# Mutating a nanobody against a Thioflexithrix cupin

The target is a cupin from Thioflexithrix psekupsensis, possibly one domain of a larger protein, and the binder is a nanobody. The structures and outcomes here come from computer prediction, and no binding was measured.

Target sequence: MLLVKGNLFDTPSIPSASEHFEVLLQESGGQIERIISHHYASPPDFWYDSPQSEWVVLLRGQAALEFTDNTNTETILLNSGDYCRIAPRQRHRIAWTAENTLWLAVHFAESSPCD

Starting nanobody: QVQLQESGGGLVQAGGSLRLSCAASGNVFIIKVMGWYRQAPGKERELVASINSLGKRLYADSVKGRFTISRDNAKNTVYLQMNSLKPEDTAVYYCAASRDPNSFSSPPSEEAWDYWGQGTQVTVSS

The predicted pose of the binder on its target:
């Protein structure tokens, strides 16, 4: 029998200005991933937009997220223990993160497979 | 081995719309990220949009609100719906795929993508 156990804080080293994504669980009801951001910002002039609802918690480090509706841009600061929900189709990007920033993200399968 | 086949390009007047398709075949289960690049004459290829295995989507600012990337998992096909087209959108559009999930959010680089289609021409006349 294999034990399935892990520790989110057992993180690999990654280059500065980069992120590392690891899918921890993928089931029919959704997906859980760990994200490591090391002094990272989203590529200039790029935005994320997902049809799925996302809940994300910052477990270590600090980050600023930018949200936009093409008219207004708002920035929120996340410290360790802070979480936020990103609504379906809410455009956002990472303005910056601290070094060794650790996130846990949960994506809910509320959208059609075709989006 | 993965093959990518684009379709849906053509000539359209400014303000019009086109929908590009990219069908993936072969060992498609290893693909973690798919995306669309474009190359205008005399310019370098640039990333337009990408979609990862979780359905998260990244768009270049120049096309946000006008272009939409989507995926049909049953058909292993990725689409680019292009609305409100401008002459500046004229380019050869390439489908690309990567086995590395990190290609999704890294600064755009052609070397990060393992598989490429042959391209489809989009021409937007004024």
């Amino acid at each position: 029998m294999l034990l399935v156990k892990g520790n989110l804080f057992d993180t690999p080293s990654i280059p500065s200005a980069s992120e590392h994504f690891e899918v921890l669980l993928q089931e029919s009801g959704g997906q859980i991933e760990r994200i490591i951001s090391h002094h990272y910002a989203s590529p200039p002039d790029f935005w994320y937009d997902s049809p799925q609802s996302e809940w994300v918690v910052l477990l270590r480090g600090q980050a600023a997220l930018e949200f936009t509706d093409n008219t207004n841009t708002e920035t929120i600061l996340l410290n360790s223990g802070d979480y936020c929900r990103i609504a379906p189709r809410q455009r956002h990007r990472i303005a910056w993160t601290a070094e060794n920033t650790l996130w846990l993200a949960v994506h809910f399968a509320e959208s059609s497979p075709c989006d | 081995q993965v093959q990518l086949q684009e379709s849906g390009g053509g000539l359209v007047q400014a303000g019009g719309s086109l929908r590009l398709s990219c069908a993936a075949s072969g060992n498609v289960f290893i693909i973690k990220v798919m995306g669309w690049y474009r190359q205008a004459p005399g310019k370098e290829r640039e990333l337009v949009a990408s979609i990862n295995s979780l359905g998260k989507r990244l768009y270049a600012d120049s096309v946000k609100g006008r272009f939409t990337i989507s995926r049909d998992n049953a058909k292993n096909t990725v689409y680019l719906q292009m609305n409100s087209l401008k002459p500046e959108d004229t380019a050869v559009y390439y489908c690309a795929a990567s086995r590395d999930p990190n290609s999704f959010s890294s600064p755009p680089s052609e070397e990060a993508w393992d598989y490429w289609g042959q391209g489809t021409q989009v021409t937007v006349s004024s």

Numbering runs sequentially along each chain, with no antibody scheme. The nanobody's CDR2 and adjoining framework lie along target residues Asp45 to Asp49, pairing backbone to backbone like neighboring strands. Its CDR3 reaches the target's Phe21, Tyr40, Pro43, Phe46 and Tyr48.

Each step makes one mutation in the incumbent, the best nanobody so far.

## Step 1: S105G

Ser105 in CDR3 rests against target Phe21 and Tyr40, with a backbone hydrogen bond to the latter. Does S105G improve predicted binding?

Result: No, it is far worse, and the model cannot place the nanobody reliably. Glycine removes the side chain and frees the backbone, which may unsettle the loop.

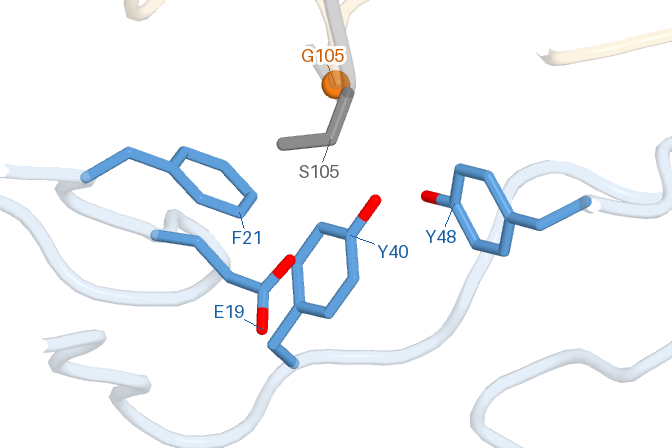
S105G near target Glu19, Phe21, Tyr40 and Tyr48, with the old side chain in gray, the new in orange and target residues in blue. Throughout, dashed lines are the polar contacts of just the one model drawn; only those that persist from model to model count as bonds in the text.

## Step 2: R57H

Arg57 in CDR2 pairs its backbone with target Asp49, touches Pro51, forms a salt bridge with Asp115 and sits near the like-charged Arg89. Does R57H undermine the incumbent's modelled binding?

Result: Yes, severely, and no dependable complex emerges. Histidine is shorter and mostly neutral, so it probably cannot replace arginine's reach or charge.

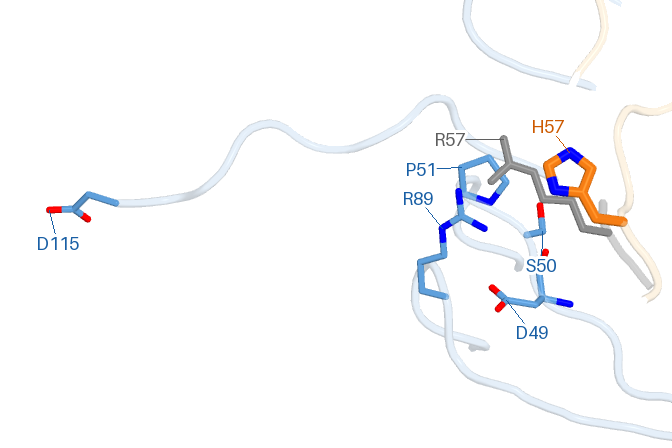
R57H with target Asp49, Ser50, Pro51, Arg89 and Asp115.

## Step 3: P108F

Pro108 in CDR3 lies against target Pro43 and Phe46. Would P108F be expected to raise or lower binding?

Result: Raise it, most likely, and the mutation is kept. Phe108 meets the same target residues, and its larger aromatic ring may cover this nonpolar patch more fully.

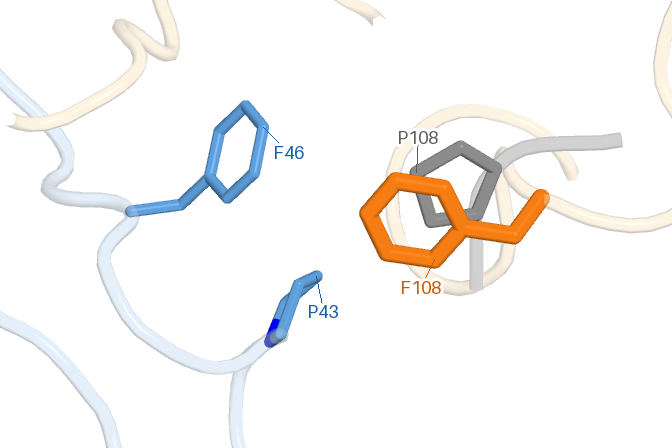
P108F beside target Pro43 and Phe46.

## Step 4: L58P

Leu58 in CDR2 nestles against the target's aromatic run of Phe46, Trp47 and Tyr48. How does the L58P variant bind compared with the incumbent?

Result: Far more weakly, by prediction, with its placement left uncertain. Proline offers less nonpolar surface and restricts the backbone, probably distorting the segment that pairs with the target.

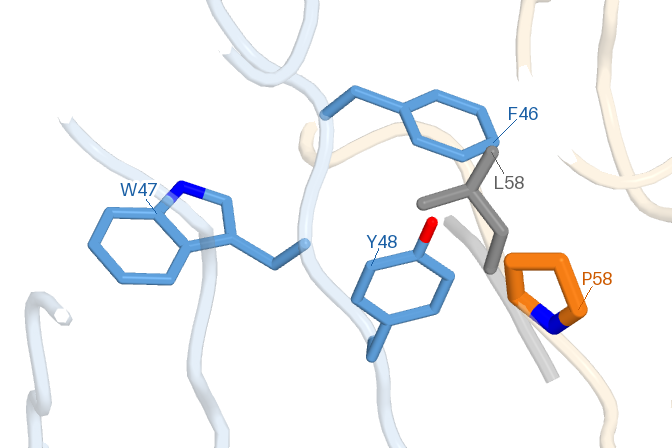
L58P beside target Phe46, Trp47 and Tyr48.

## Step 5: S106N

Ser106 in CDR3 only grazes target Ala17. Where does S106N land relative to the incumbent?

Result: Above it in predicted binding, so it is carried forward. Asn106 brushes target Ala17, Ser18, Glu19 and Tyr40. A longer polar side chain may suit this mostly polar edge, though such faint contacts do not fully explain the gain.

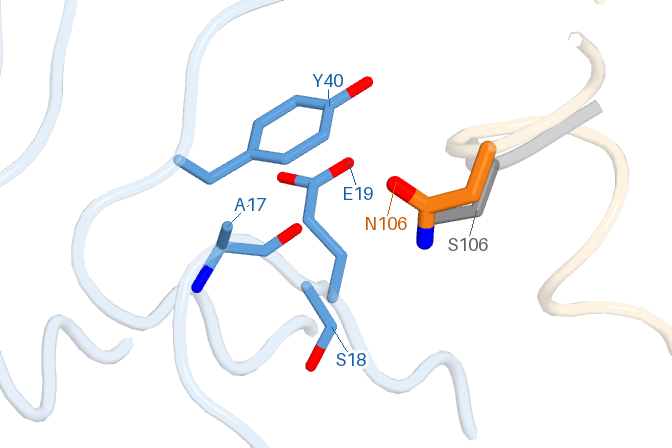
S106N near target Ala17, Ser18, Glu19 and Tyr40.

## Step 6: L54I

Leu54 in CDR2 contacts target Val23, Gln31 and Glu33. Does L54I make the modelled binding stronger?

Result: Yes, and it joins the incumbent. Ile54 keeps target Gln31 and Glu33 and trades Val23 for His107. The two side chains are alike in size and hydrophobicity, so the gain probably comes from shape.

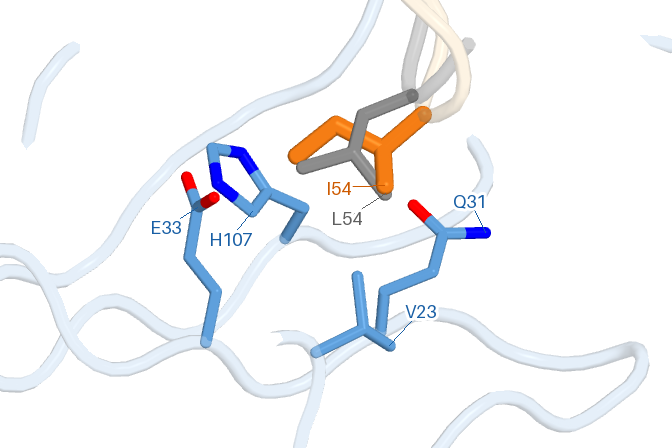
L54I among target Val23, Gln31, Glu33 and His107.

## Step 7: F104M

Phe104 in CDR3 leans on target Tyr48. Does F104M undermine what the incumbent does well?

Result: No, predicted binding keeps pace, and the incumbent retains phenylalanine. Met104 also reaches target Tyr48, suggesting that nonpolar bulk is enough here without an aromatic ring.

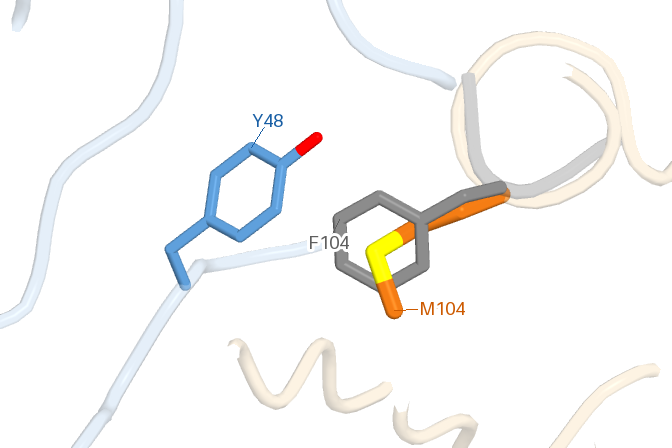
F104M next to target Tyr48.

## Step 8: L58F

The nanobody's Leu58 sits against target Phe46, Trp47 and Tyr48. Should L58F raise or lower binding?

Result: It is expected to lower it sharply. Phe58 keeps those contacts and adds target Pro43, but a backbone hydrogen bond that the incumbent's Arg57 now makes to target Ser50 disappears. The larger ring may push the paired strands out of position.

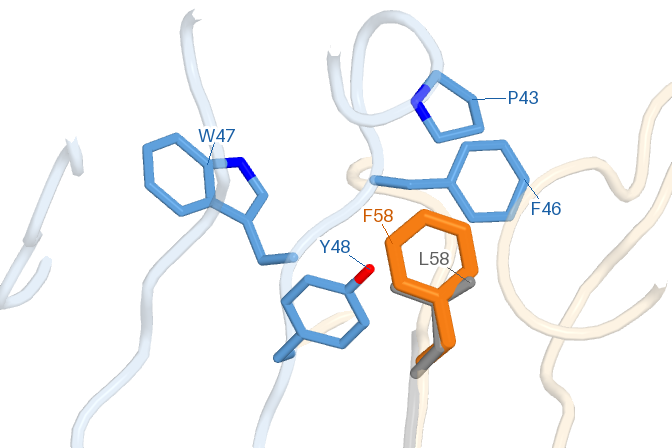
L58F with target Pro43, Phe46, Trp47 and Tyr48.

## Step 9: L58Y

L58Y replaces the same leucine, which faces target Phe46, Trp47 and Tyr48. How does this variant's binding compare with the incumbent's?

Result: It is predicted to be much weaker, and the model finds no convincing arrangement. Tyrosine has phenylalanine's bulk plus a hydroxyl, and the space probably suits neither.

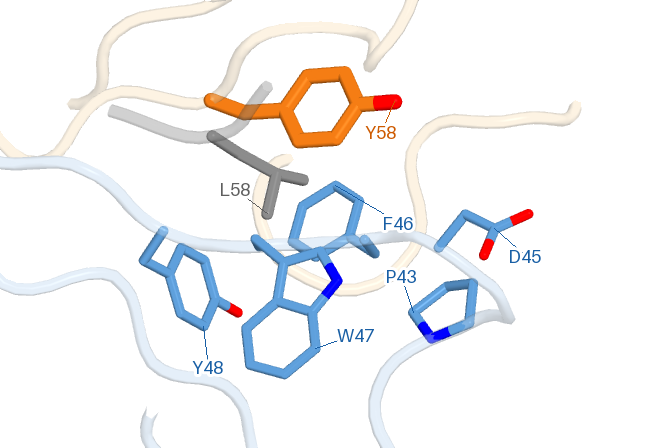
L58Y near target Pro43, Asp45, Phe46, Trp47 and Tyr48.

## Step 10: R57L

The incumbent's Arg57 makes backbone hydrogen bonds to target Asp49 and Ser50 and touches Pro51. Where does R57L land against it?

Result: Far below it in computed binding. Leu57 still pairs with target Asp49 and lies against it and Pro51, while the nanobody's Asn106 settles onto target Ser18. The Ser50 bond is gone, however, and a short nonpolar side chain may be ill suited beside an aspartate.

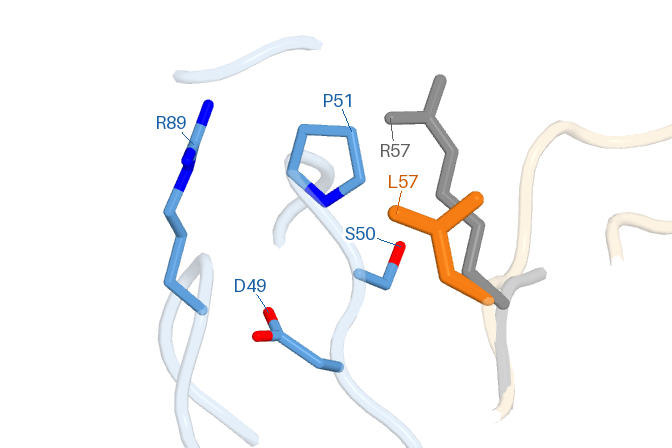
R57L with target Asp49, Ser50, Pro51 and Arg89.

## Step 11: I54Q

The nanobody's Ile54 fits against target Gln31, Glu33 and His107. Does I54Q strengthen predicted binding?

Result: No, it weakens it. Gln54 gives up those partners for target Val23. The nanobody also loses Arg57's bond to target Ser50 and Ser105's contact with target Phe21. A flexible polar side chain seems to seat CDR2 less well.

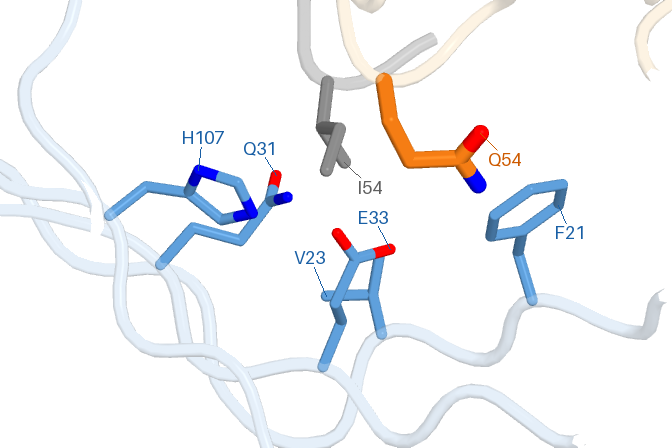
I54Q near target Phe21, Val23, Gln31, Glu33 and His107.

## Step 12: R57Y

The nanobody's Arg57 runs alongside target Asp49, Ser50 and Pro51. Does R57Y undermine the incumbent's hold?

Result: Yes, in the model, though the drop is smaller than with histidine or leucine. Tyr57 keeps the backbone pairing and touches target Asp49, Pro51 and Arg89, but loses the Ser50 bond. The nanobody's Lys56 gains a hydrogen bond to target His92. Tyrosine's length may partly stand in for arginine's, though it lacks the charge.

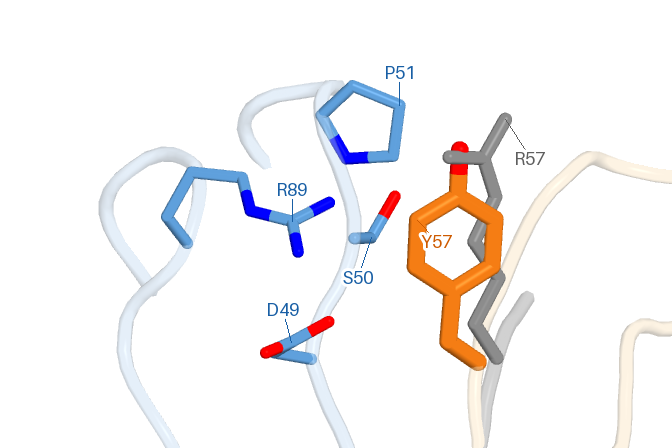
R57Y with target Asp49, Ser50, Pro51 and Arg89.

## Step 13: Y59D

Tyr59 in CDR2 pairs its backbone with target Trp47 and rests on Asp49. Is Y59D expected to raise or lower binding?

Result: Lower it, most likely. The pairing survives, but Asp59 brings a negative charge close to target Asp49, and repulsion probably contributes. The nanobody's Arg57 forms a salt bridge with that target aspartate while leaving Ser50 and Pro51. Its Lys56 picks up target Ser50 and His92, without making up the loss.

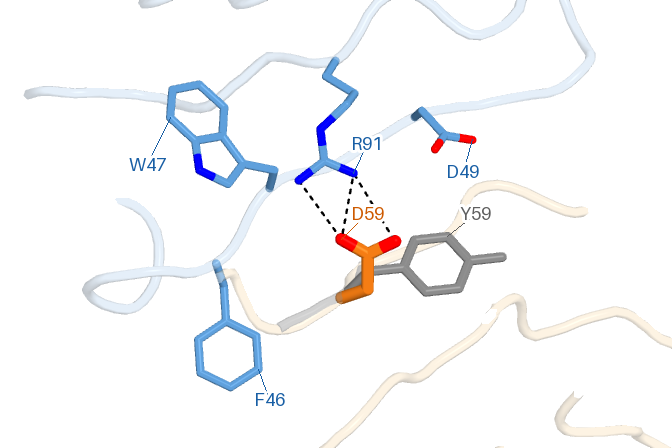
Y59D near target Phe46, Trp47, Asp49 and Arg91.

## Step 14: I54R

The nanobody's Ile54 touches target Gln31, Glu33 and His107. How does the I54R variant bind compared with the incumbent?

Result: Its modelled binding is far weaker. Arg54 keeps those partners, even forming a salt bridge with target Glu33 and a hydrogen bond to His107. The nanobody's Lys56 also bonds to target His92, but its Arg57 loses target Ser50. Accommodating a long, charged side chain may cost more than the new bonds return.

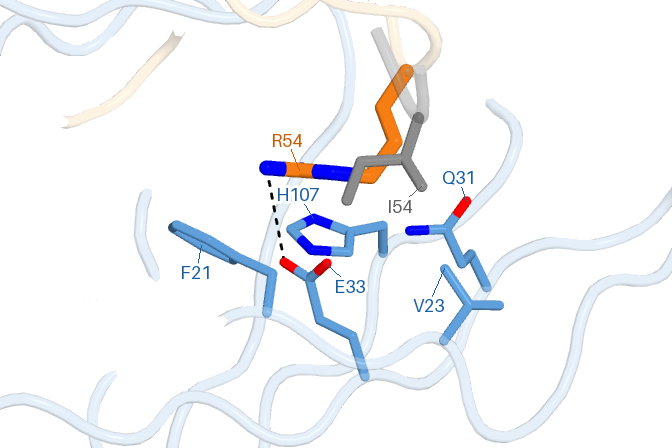
I54R among target Phe21, Val23, Gln31, Glu33 and His107.

## Step 15: N102D

Asn102 in CDR3 hydrogen-bonds to the backbone of target Glu19. Where does N102D land relative to the incumbent?

Result: Above it in predicted binding, and it is kept. Asp102 instead hydrogen-bonds to target His20 and the backbone of Phe21, plausibly because a carboxylate is a strong acceptor. Elsewhere, the nanobody's Ile54 gains target Val23 and its Phe104 gains target Phe21, while its Pro107 leaves target Pro43.

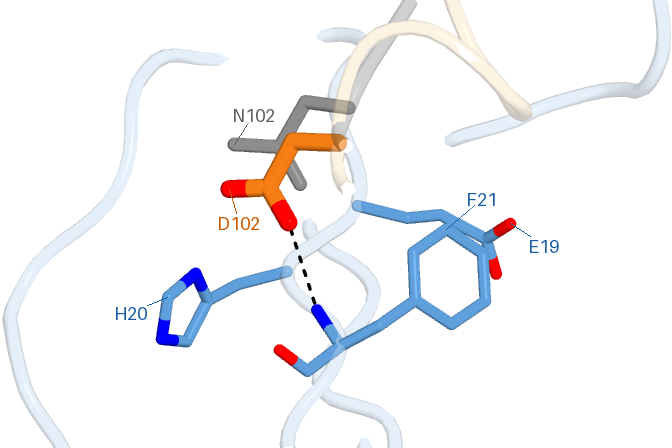
N102D beside target Glu19, His20 and Phe21.

## The best design and what the target wants

The best design carries L54I/N102D/S106N/P108F. Its predicted binding is far better than the starting nanobody's, and its interface is modelled with confidence.

Final nanobody: QVQLQESGGGLVQAGGSLRLSCAASGNVFIIKVMGWYRQAPGKERELVASINSIGKRLYADSVKGRFTISRDNAKNTVYLQMNSLKPEDTAVYYCAASRDPDSFSNPFSEEAWDYWGQGTQVTVSS

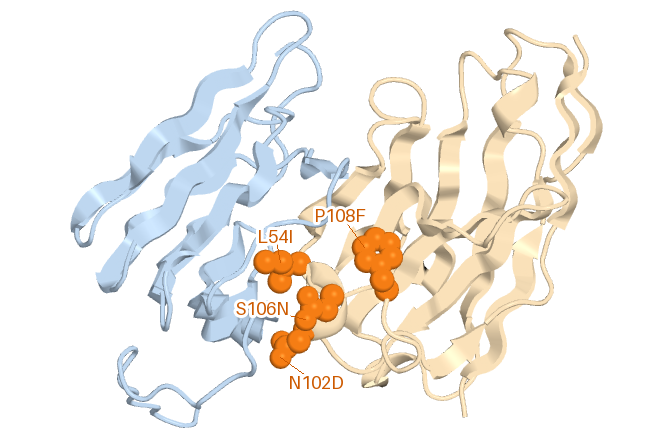
The final complex, with the target in pale blue, the nanobody in pale orange and side chains that differ from the start as orange spheres.

The predictions favor preserving the backbone pairing of nanobody Arg57, Tyr59 and Asp61 with target Asp49, Trp47 and Asp45. In CDR2 they favor long, positive arginine at 57, leucine at 58 against the target's aromatic run, tyrosine at 59, and compact, branched isoleucine at 54.

In CDR3 they favor aspartate at 102 facing target His20, a nonpolar phenylalanine or methionine at 104, serine at 105, asparagine at 106, and phenylalanine at 108 over target Pro43 and Phe46.

They disfavor proline or aromatic rings at nanobody position 58, histidine, leucine or tyrosine at 57, aspartate at 59, long polar or charged side chains at 54, and glycine at 105. Extra contacts alone do not ensure a predicted gain: several variants that added them also lost the backbone bond to target Ser50 and fared worse.